The binder covers a largely helical surface of the lysozyme inhibitor LprI N-terminal domain-containing protein from Enhygromyxa salina, where a cluster of arginines lies beside a small nonpolar patch with acidic residues at its edge.

Target sequence: MLPALWVVWMVHNPPDIPITLPDSDAHLCDEGDERACARRRESCERAAEYGPDVFDKDTRLQLRERTRAPNLPAGAPDWEALRGYLDDYLHSWSELRMRACTERRTELERCLDRRVRTLSRSLEAWSDGDLGWATTPLDELVPAATHCVDRQTP

Starting binder sequence: MKLLSKNPELLREIIEIIEKELGIKLDDSVVDEILSILEEEDEEVADFEEEVEYDGEIREIPILVKDNGKRLTFQVILNGKSLVIIKEA

This is the structural model for those sequences.
């Protein structure tokens, strides 16, 4: 029965965001340090893998079962349509994220990372029984990653 | 293009629905933020995160707005649920 201001844990659910490190390896790479170039390429590759990783095997299995539920709304996508859309989106996302990292376009990286965080939370909700995927066109819930390119500011 | 979100009163009404359905209070500036993103850049998508108090905790929630002139869609995700509000022309 404690009054709980400091016992109340504020649940902070930080998204699993790729960590953006200071760009010292990019600077060293520009100066010819080949190990810094290799480290930078690896960092960009890891960042680009984060998106597809949110649609992992367990999530796929759970969503497939949701698409097989009885009494889904008319027009709900079947599993192949849902999976195909998400796979295509994440492929495009990953290509853009790699390019944004390589070209040091920070605002594009931020936009892409927000989008995949939102998708990750949607996948959790859908896996738990939320019907957003079944009642709303997927391109409205998960807009194309290329919209992040259109929002770029120098 | 004639975005549906160019109607601030419509945006305010949708925000009030979100606040009521989720039991949260959104910053008064959210309508202006959406207008700025969608109208100024002629973009179809606005996405951002807002800090809200929910169950005595501060949480950051994603808000995504898509407006293609025929449909205006809001998606807000909180507490493992998505709230989707759609207005059609």
């Amino acid at each position: 029965m404690l009054p709980a201001l400091w016992v109340v844990w504020m649940v902070h659910n930080p998204p699993d965001i790729p960590i953006t490190l200071p760009d010292s390896d990019a600077h060293l790479c520009d100066e010819g340090d080949e190990r810094a170039c290799a480290r930078r390429r690896e960092s960009c590759e890891r960042a680009a893998e984060y998106g597809p990783d949110v649609f992992d095997k367990d999530t796929r299995l759970q969503l497939r079962e949701r698409t097989r539920a009885p009494n889904l709304p008319a027009g709900a996508p079947d599993w192949e349509a849902l999976r195909g859309y998400l796979d295509d989106y994440l492929h495009s996302w990953s290509e853009l994220r790699m390019r944004a990292c390589t070209e040091r376009r920070t605002e594009l990286e931020r936009c892409l990372d927000r989008r995949v965080r939102t998708l990750s939370r949607s996948l959790e909700a859908w896996s738990d029984g939320d019907l957003g995927w079944a009642t709303t066109p997927l391109d409205e819930l998960v807009p194309a990653a290329t919209h992040c390119v259109d929002r770029q500011t120098p | 293009m004639k975005l549906l979100s160019k109607n601030p009163e419509l945006l305010r009404e949708i925000i009030e629905i979100i606040e009521k359905e989720l039991g949260i209070k959104l910053d008064d500036s959210v309508v202006d933020e959406i207008l700025s993103i969608l109208e100024e850049e002629d973009e179809e998508v606005a996405d951002f995160e807002e800090e809200v108090e929910y169950d005595g905790e501060i949480r950051e929630i994603p808000i995504l707005v898509k407006d293609n002139g025929k449909r205006l869609t809001f998606q807000v995700i909180l507490n493992g649920k998505s709230l989707v509000i759609i207005k059609e022309a």

The 89-residue minibinder meets this surface with four strands; residues numbered above 100 are always the target's. Structures are computed, and each change in binding reflects a prediction for that variant rather than a measurement. Every step modifies the running best, initially the starting design.

Benchmarked against the running best, the E41L variant ranks far higher for predicted binding. Neither side chain at this second-helix position holds a steady target contact. Elsewhere, binder Asp47 gains a backbone hydrogen bond to target Arg114, and binder Gln75 loses its bond to Ser122. These shifts do not clearly explain the gain. E41L is carried forward.

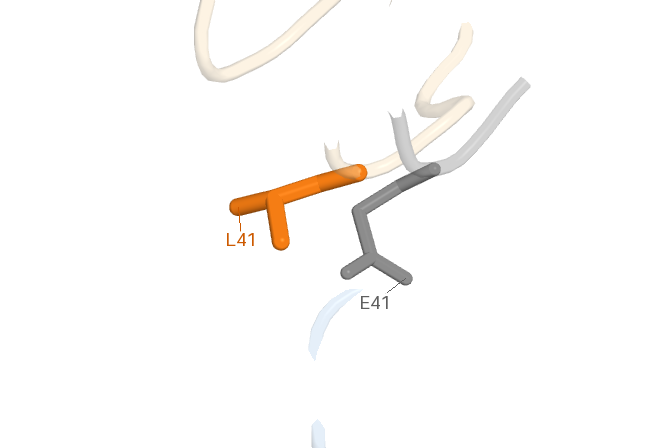
E41L is shown with the old side chain gray and the new one orange; target residues, blue in close-ups, are too distant to appear. Here and below, any dashes link polar atoms that lie close in one sampled model; the text follows the consensus of the predictions, so the two can differ.

Together, E43K and F48H strongly disfavor modelled binding. The binder's loop residue Glu43 rests against target Arg151, while Phe48 in the first strand only grazes Arg114. The variant cannot be placed reliably. Repulsion between lysine and Arg151 is plausible, but neither substitution is tested alone.

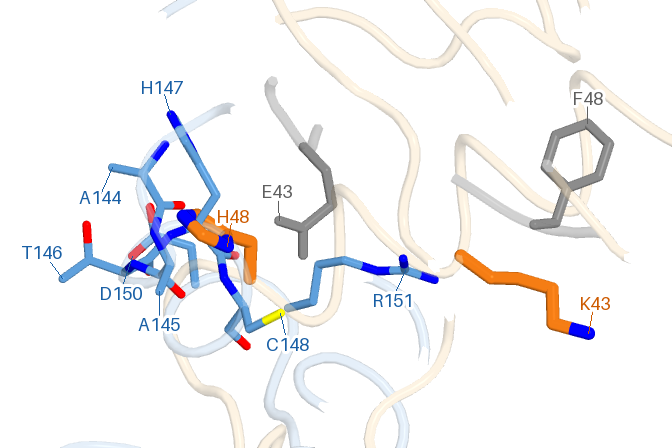
E43K and F48H are overlaid on the earlier pose near target His147, Asp150 and Arg151.

Consider L64I with R71Q. Relative to the running best, predicted affinity is greatly lowered. Second-strand Leu64 lies against target Pro143, and third-strand Arg71 skims Pro137 and Glu140. The pair reshapes a nonpolar contact and removes a positive charge near an acid, and either could explain why no dependable binding mode emerges.

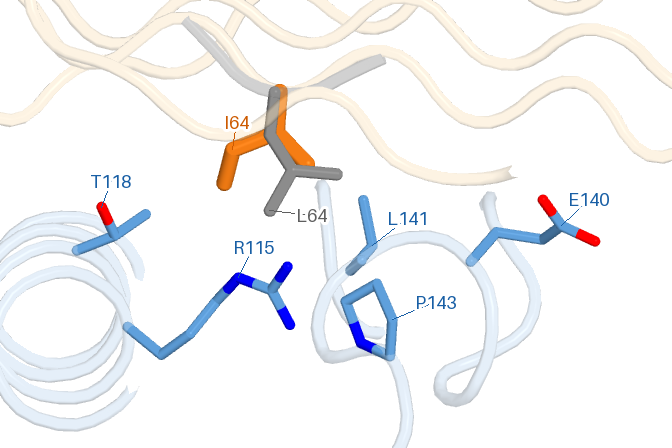
L64I is overlaid on the earlier pose near target Thr118, Leu141 and Pro143.

In terms of predicted binding, I77F is a large step backward. Ile77, in the third strand, sits against target Arg121 and Ser122. With phenylalanine the binder's placement becomes uncertain, suggesting that the larger ring is poorly accommodated among its present neighbors.

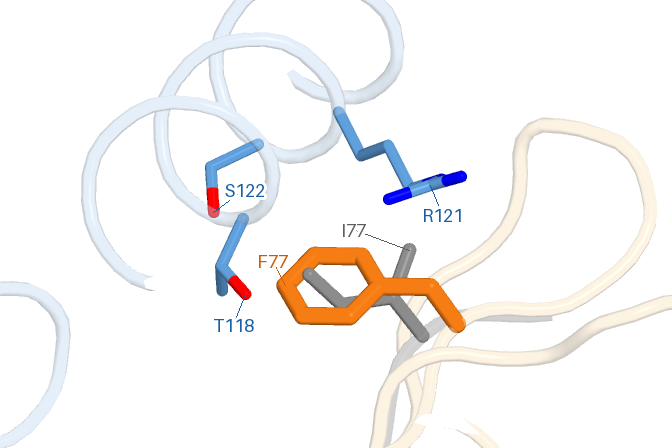
I77F is shown with target Thr118, Arg121 and Ser122.

Against the running best, the variant with E60D and V84S ranks far lower for computed binding. Second-strand Glu60 makes a backbone hydrogen bond to target Arg121, and fourth-strand Val84 covers Thr136 and Leu141. The variant has no well-defined position. A small polar serine may cover leucine poorly, although the shortened acid could also contribute.

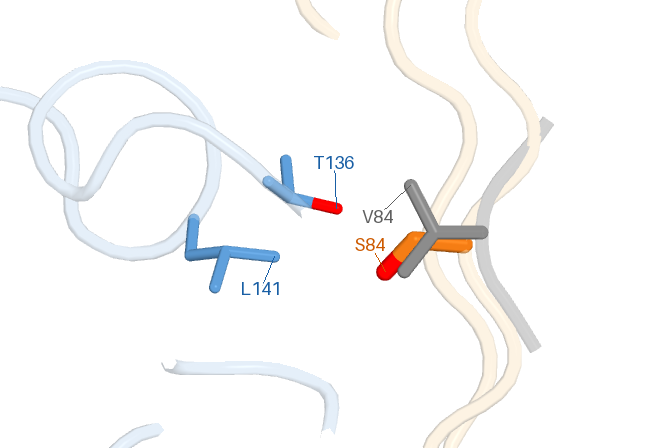
V84S is shown with target Thr136 and Leu141.

The combination of E43R, D47Q and K66V is predicted to disfavor binding strongly. First-strand Asp47 forms salt bridges with target Arg114, Arg115 and Arg151, and second-strand Lys66 pairs with Asp139. Both charges disappear, and an arginine replaces Glu43 beside Arg151. No trustworthy complex results, perhaps because the binder no longer complements the arginine cluster.

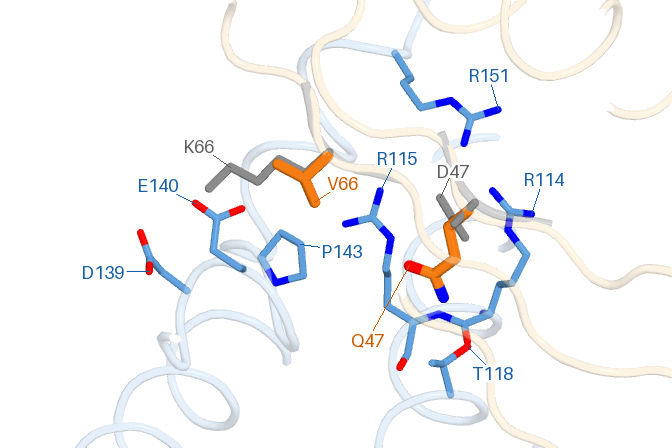
D47Q and K66V are overlaid on the earlier pose near target Arg114, Arg115, Asp139 and Arg151.

Consider P62S with K66V, both in the second strand. Expected affinity is greatly raised. Pro62 rests on target Thr118 and Arg121, whereas Ser62 hydrogen bonds to Arg121. Val66 gives up lysine's bonds to Asp139, keeps contact with Glu140 and reaches the nonpolar ring of Pro143. Binder Glu49 and Glu60 also gain salt bridges to Arg121, with Glu60 losing its backbone bond there. The credit cannot be divided, and both substitutions are carried forward.

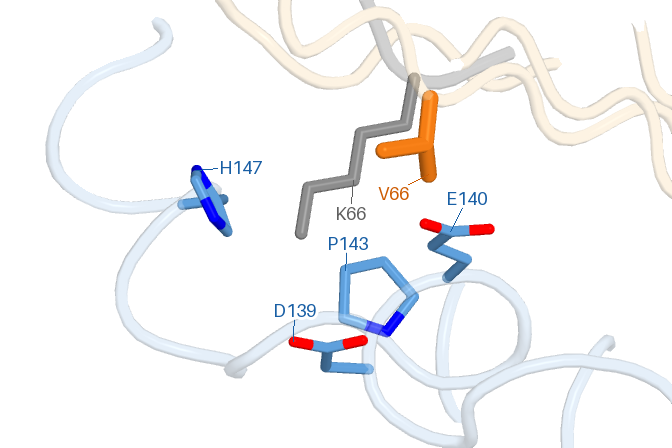
K66V is shown with target Asp139, Glu140, Pro143 and His147.

For modelled binding, D47E is a large setback from the running best. Glu47 keeps the salt bridge to target Arg115 and hydrogen bonds to its backbone and to Thr118, but lacks aspartate's bridges to Arg114 and Arg151. Since the charge is unchanged, the extra methylene probably moves the carboxylate away from the spot where the arginines can share it.

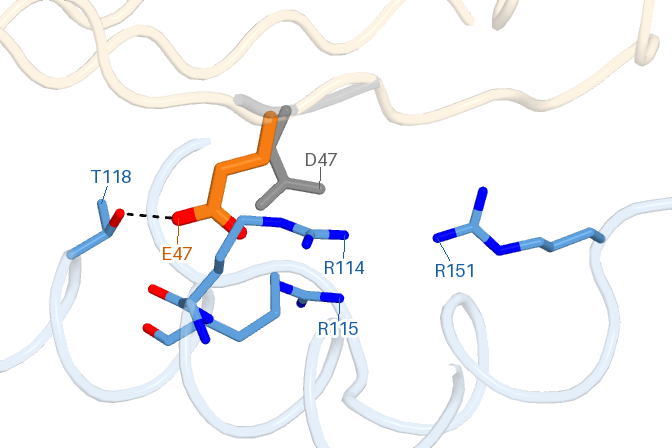
D47E is shown with target Arg114, Arg115, Thr118 and Arg151.

Benchmarked against the running best, the variant with I77F, V84L and I86T ranks higher for predicted binding. Phe77 retains the contacts with target Arg121 and Ser122, Leu84 stays on Leu141, and fourth-strand Thr86 meets Thr136 more lightly than isoleucine does. Binder Asn68 replaces Thr73 in bonding to Glu140, while Ser62 settles against Arg121 and Leu64 against Thr118. Given the earlier result for I77F alone, the ring's effect seems to depend on its surroundings. All three substitutions are carried forward.

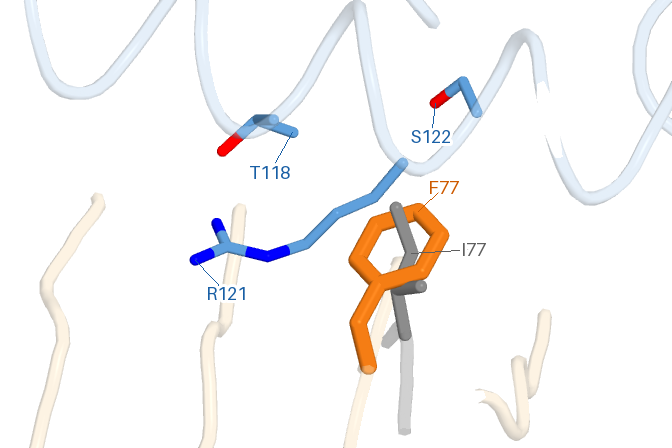
I77F is drawn beside target Thr118, Arg121 and Ser122.

T86F, in the binder's fourth strand, disfavors computed binding. Threonine brushes target Thr136, but phenylalanine finds no lasting partner. Binder Ser82 loses its hydrogen bond to Asp130 and Arg71 its contact with Pro137, so the added bulk may disturb this edge of the interface.

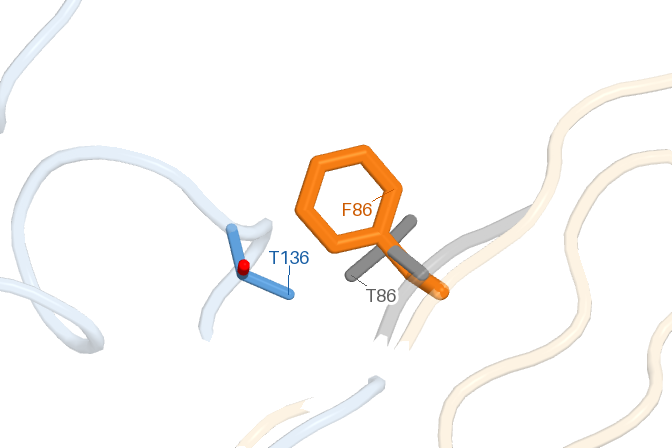
T86F is shown with target Thr136.

Consider E43S, S62R and F77L. Predicted affinity falls sharply. In the running best, Glu43 bonds to the backbone of target Arg151, Ser62 bonds to Thr118 and Arg121, and Phe77 lies over Arg121 and Ser122. The variant's docking is unresolved. A long cation facing Arg121 is a likely liability, though it is not isolated here.

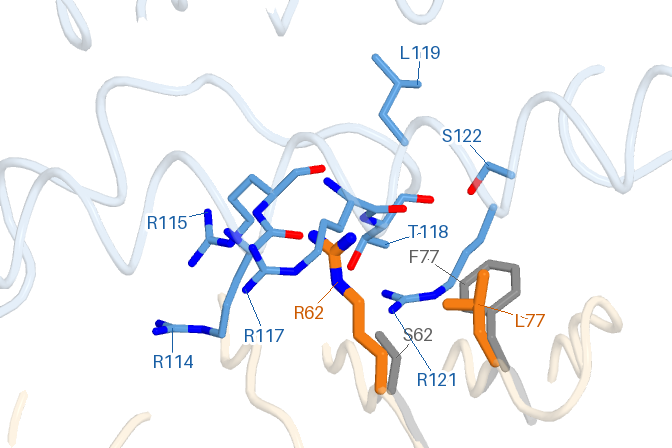
S62R and F77L are overlaid on the earlier pose near target Thr118, Arg121 and Ser122.

In terms of expected binding, F48L with Q75D is a major loss. Phe48 is peripheral, but third-strand Gln75 hydrogen bonds to target Ser122 and the Leu141 backbone. Aspartate is shorter and its carboxylate cannot donate hydrogen bonds, which may be why no reliable complex is obtained.

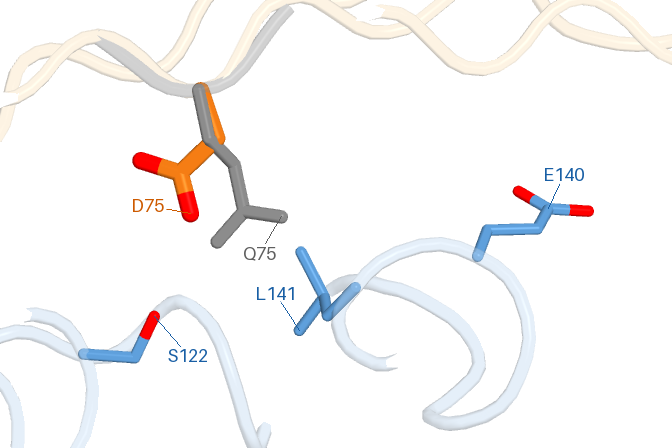
Q75D is overlaid on the earlier pose near target Ser122, Glu140 and Leu141.

Compared with the running best, the variant with E49P, R71K and T73V ranks far lower for modelled binding. Pro49 forfeits glutamate's salt bridges to target Arg117 and Arg121 and, lacking a backbone NH, may distort the first strand. Lys71 still pairs with Glu140 but leaves Pro137. Closer contact of third-strand Val73 with Thr136 and Glu140 apparently does not compensate.

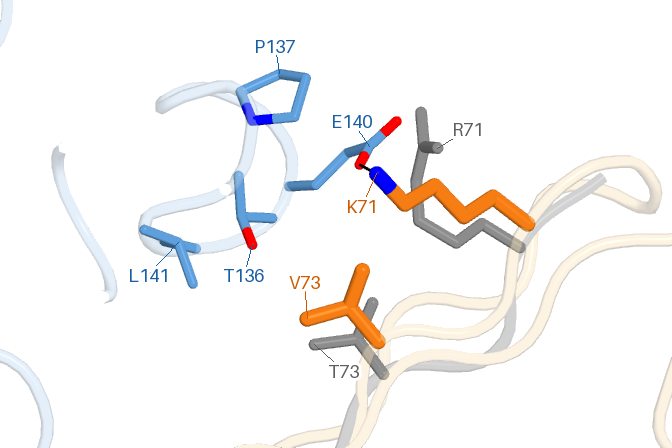
R71K and T73V are shown near target Thr136, Pro137 and Glu140, with the old binder overlaid on the new pose.

Jointly, E43D, E44Y and E49M disfavor predicted binding. In the binder's loop, Asp43 loses the bond to the backbone of target Arg151, while Tyr44 turns a glancing contact with His147 into packing and a hydrogen bond. Met49 lies along Arg114 and Arg117 but cannot form salt bridges. The lost polar interactions may outweigh the new contacts.

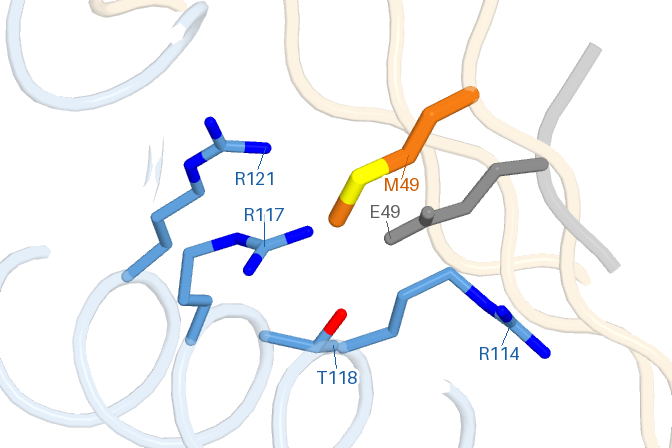
E49M is shown with target Arg114, Arg117, Thr118 and Arg121.

Consider E49S with L64Y. Computed affinity is lowered substantially. Ser49 no longer reaches the target's arginines. Tyr64 keeps leucine's contacts with Thr118 and Pro143 and adds Arg115, while binder Asp47 loses its bridge to Arg151. Both the missing charge and crowding by the ring could contribute.

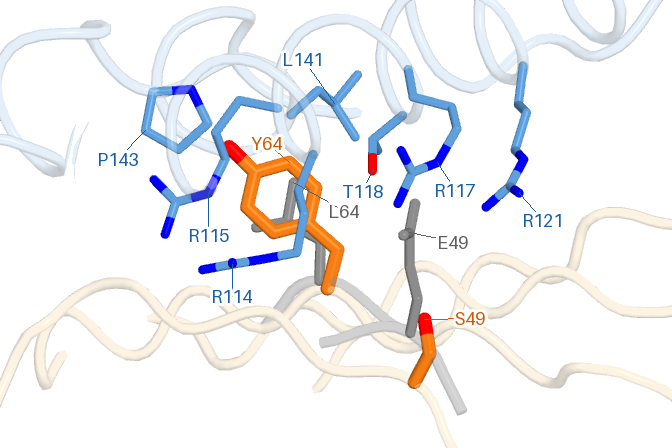
L64Y and E49S are shown with target Arg115, Arg117, Thr118, Arg121 and Pro143.

For predicted binding, the set F48W, S62P and N68Y is a step backward. Trp48 remains as marginal as phenylalanine. Pro62 still touches target Arg121 but lacks serine's hydrogen bonds, and binder Glu49 loses its bridge to that arginine. Loop residue Tyr68 trades asparagine's bond to Glu140 for one to the Asp139 backbone. The result fits a preference for Ser62 without proving it.

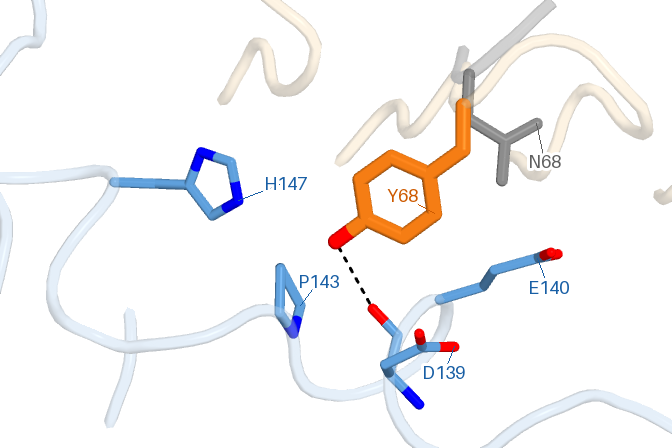
N68Y is shown with target Asp139, Glu140, Pro143 and His147.

Set against the running best, the variant with E60I and Q75R ranks lower for expected binding. Ile60 loses the salt bridge to target Arg121 and finds no substitute. Arg75 stays against Leu141, but without glutamine's hydrogen bonds to its backbone and to Ser122. Either loss could account for the decline.

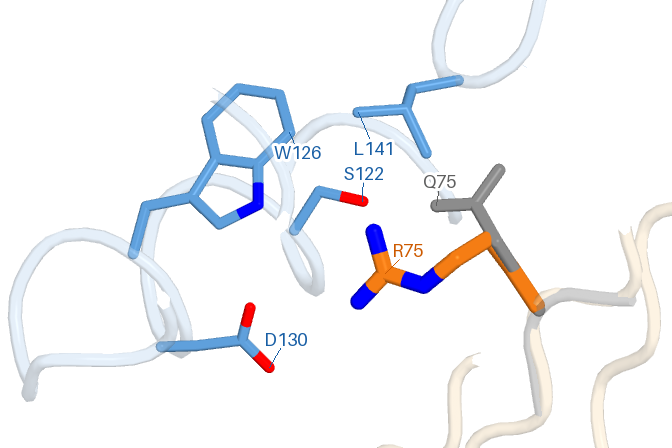
Q75R is shown near target Ser122, Trp126, Asp130 and Leu141, with the old binder overlaid on the new pose.

Within the binding region, E43D, E49S and V66Y together disfavor modelled binding. Asp43 bonds to target His147 instead of Arg151, Ser49 lacks glutamate's salt bridges, and Tyr66 touches Glu140 but not Pro143. Weaker engagement of both the arginines and the nonpolar patch is a reasonable explanation.

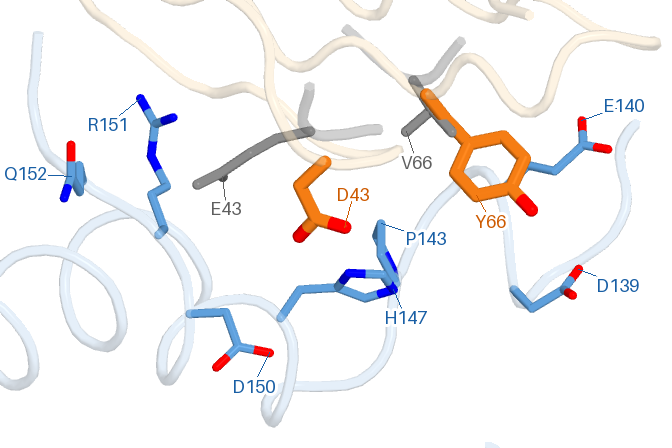
E43D and V66Y are shown with target Glu140, Pro143, His147 and Arg151.

The best design overall carries E41L, P62S, K66V, I77F, V84L and I86T. Its interface is modelled with confidence, and its predicted binding is far better than that of the start.

Final binder sequence: MKLLSKNPELLREIIEIIEKELGIKLDDSVVDEILSILEELDEEVADFEEEVEYDGEIREISILVVDNGKRLTFQVFLNGKSLLITKEA

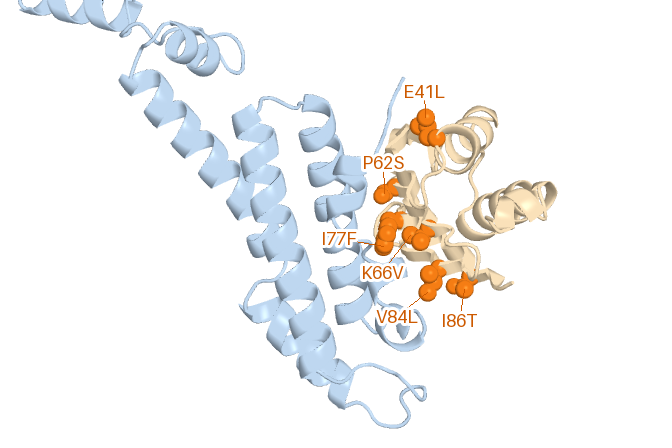
The final complex is shown with the target pale blue, the binder pale orange and side chains that differ from the start as orange spheres.

The predictions favor a binder that meets the target's arginines with well-placed acids. The clearest case is aspartate at 47, among Arg114, Arg115 and Arg151, supported by glutamates at 49 and 60 facing Arg117 and Arg121, and at 43 beside Arg151. They also favor a small hydrogen-bonding serine at 62, glutamine at 75 linking Ser122 to the Leu141 backbone, and aliphatic side chains at 64, 66 and 84 over Pro143 and Leu141. Binder Asn68 and Arg71 engage target Glu140, and Ser82 bonds to Asp130. Position 77 takes a hydrophobic residue whose best size appears to depend on context, and Leu41 helps without steady target contact.

The predictions argue against lengthening Asp47 or placing phenylalanine at 86. Less certainly, because the evidence comes from combined substitutions, they also discourage removing the acids, facing the arginines with positive charge, and introducing proline at 49 or 62, tyrosine at 64 or 66, or a charged residue at 75.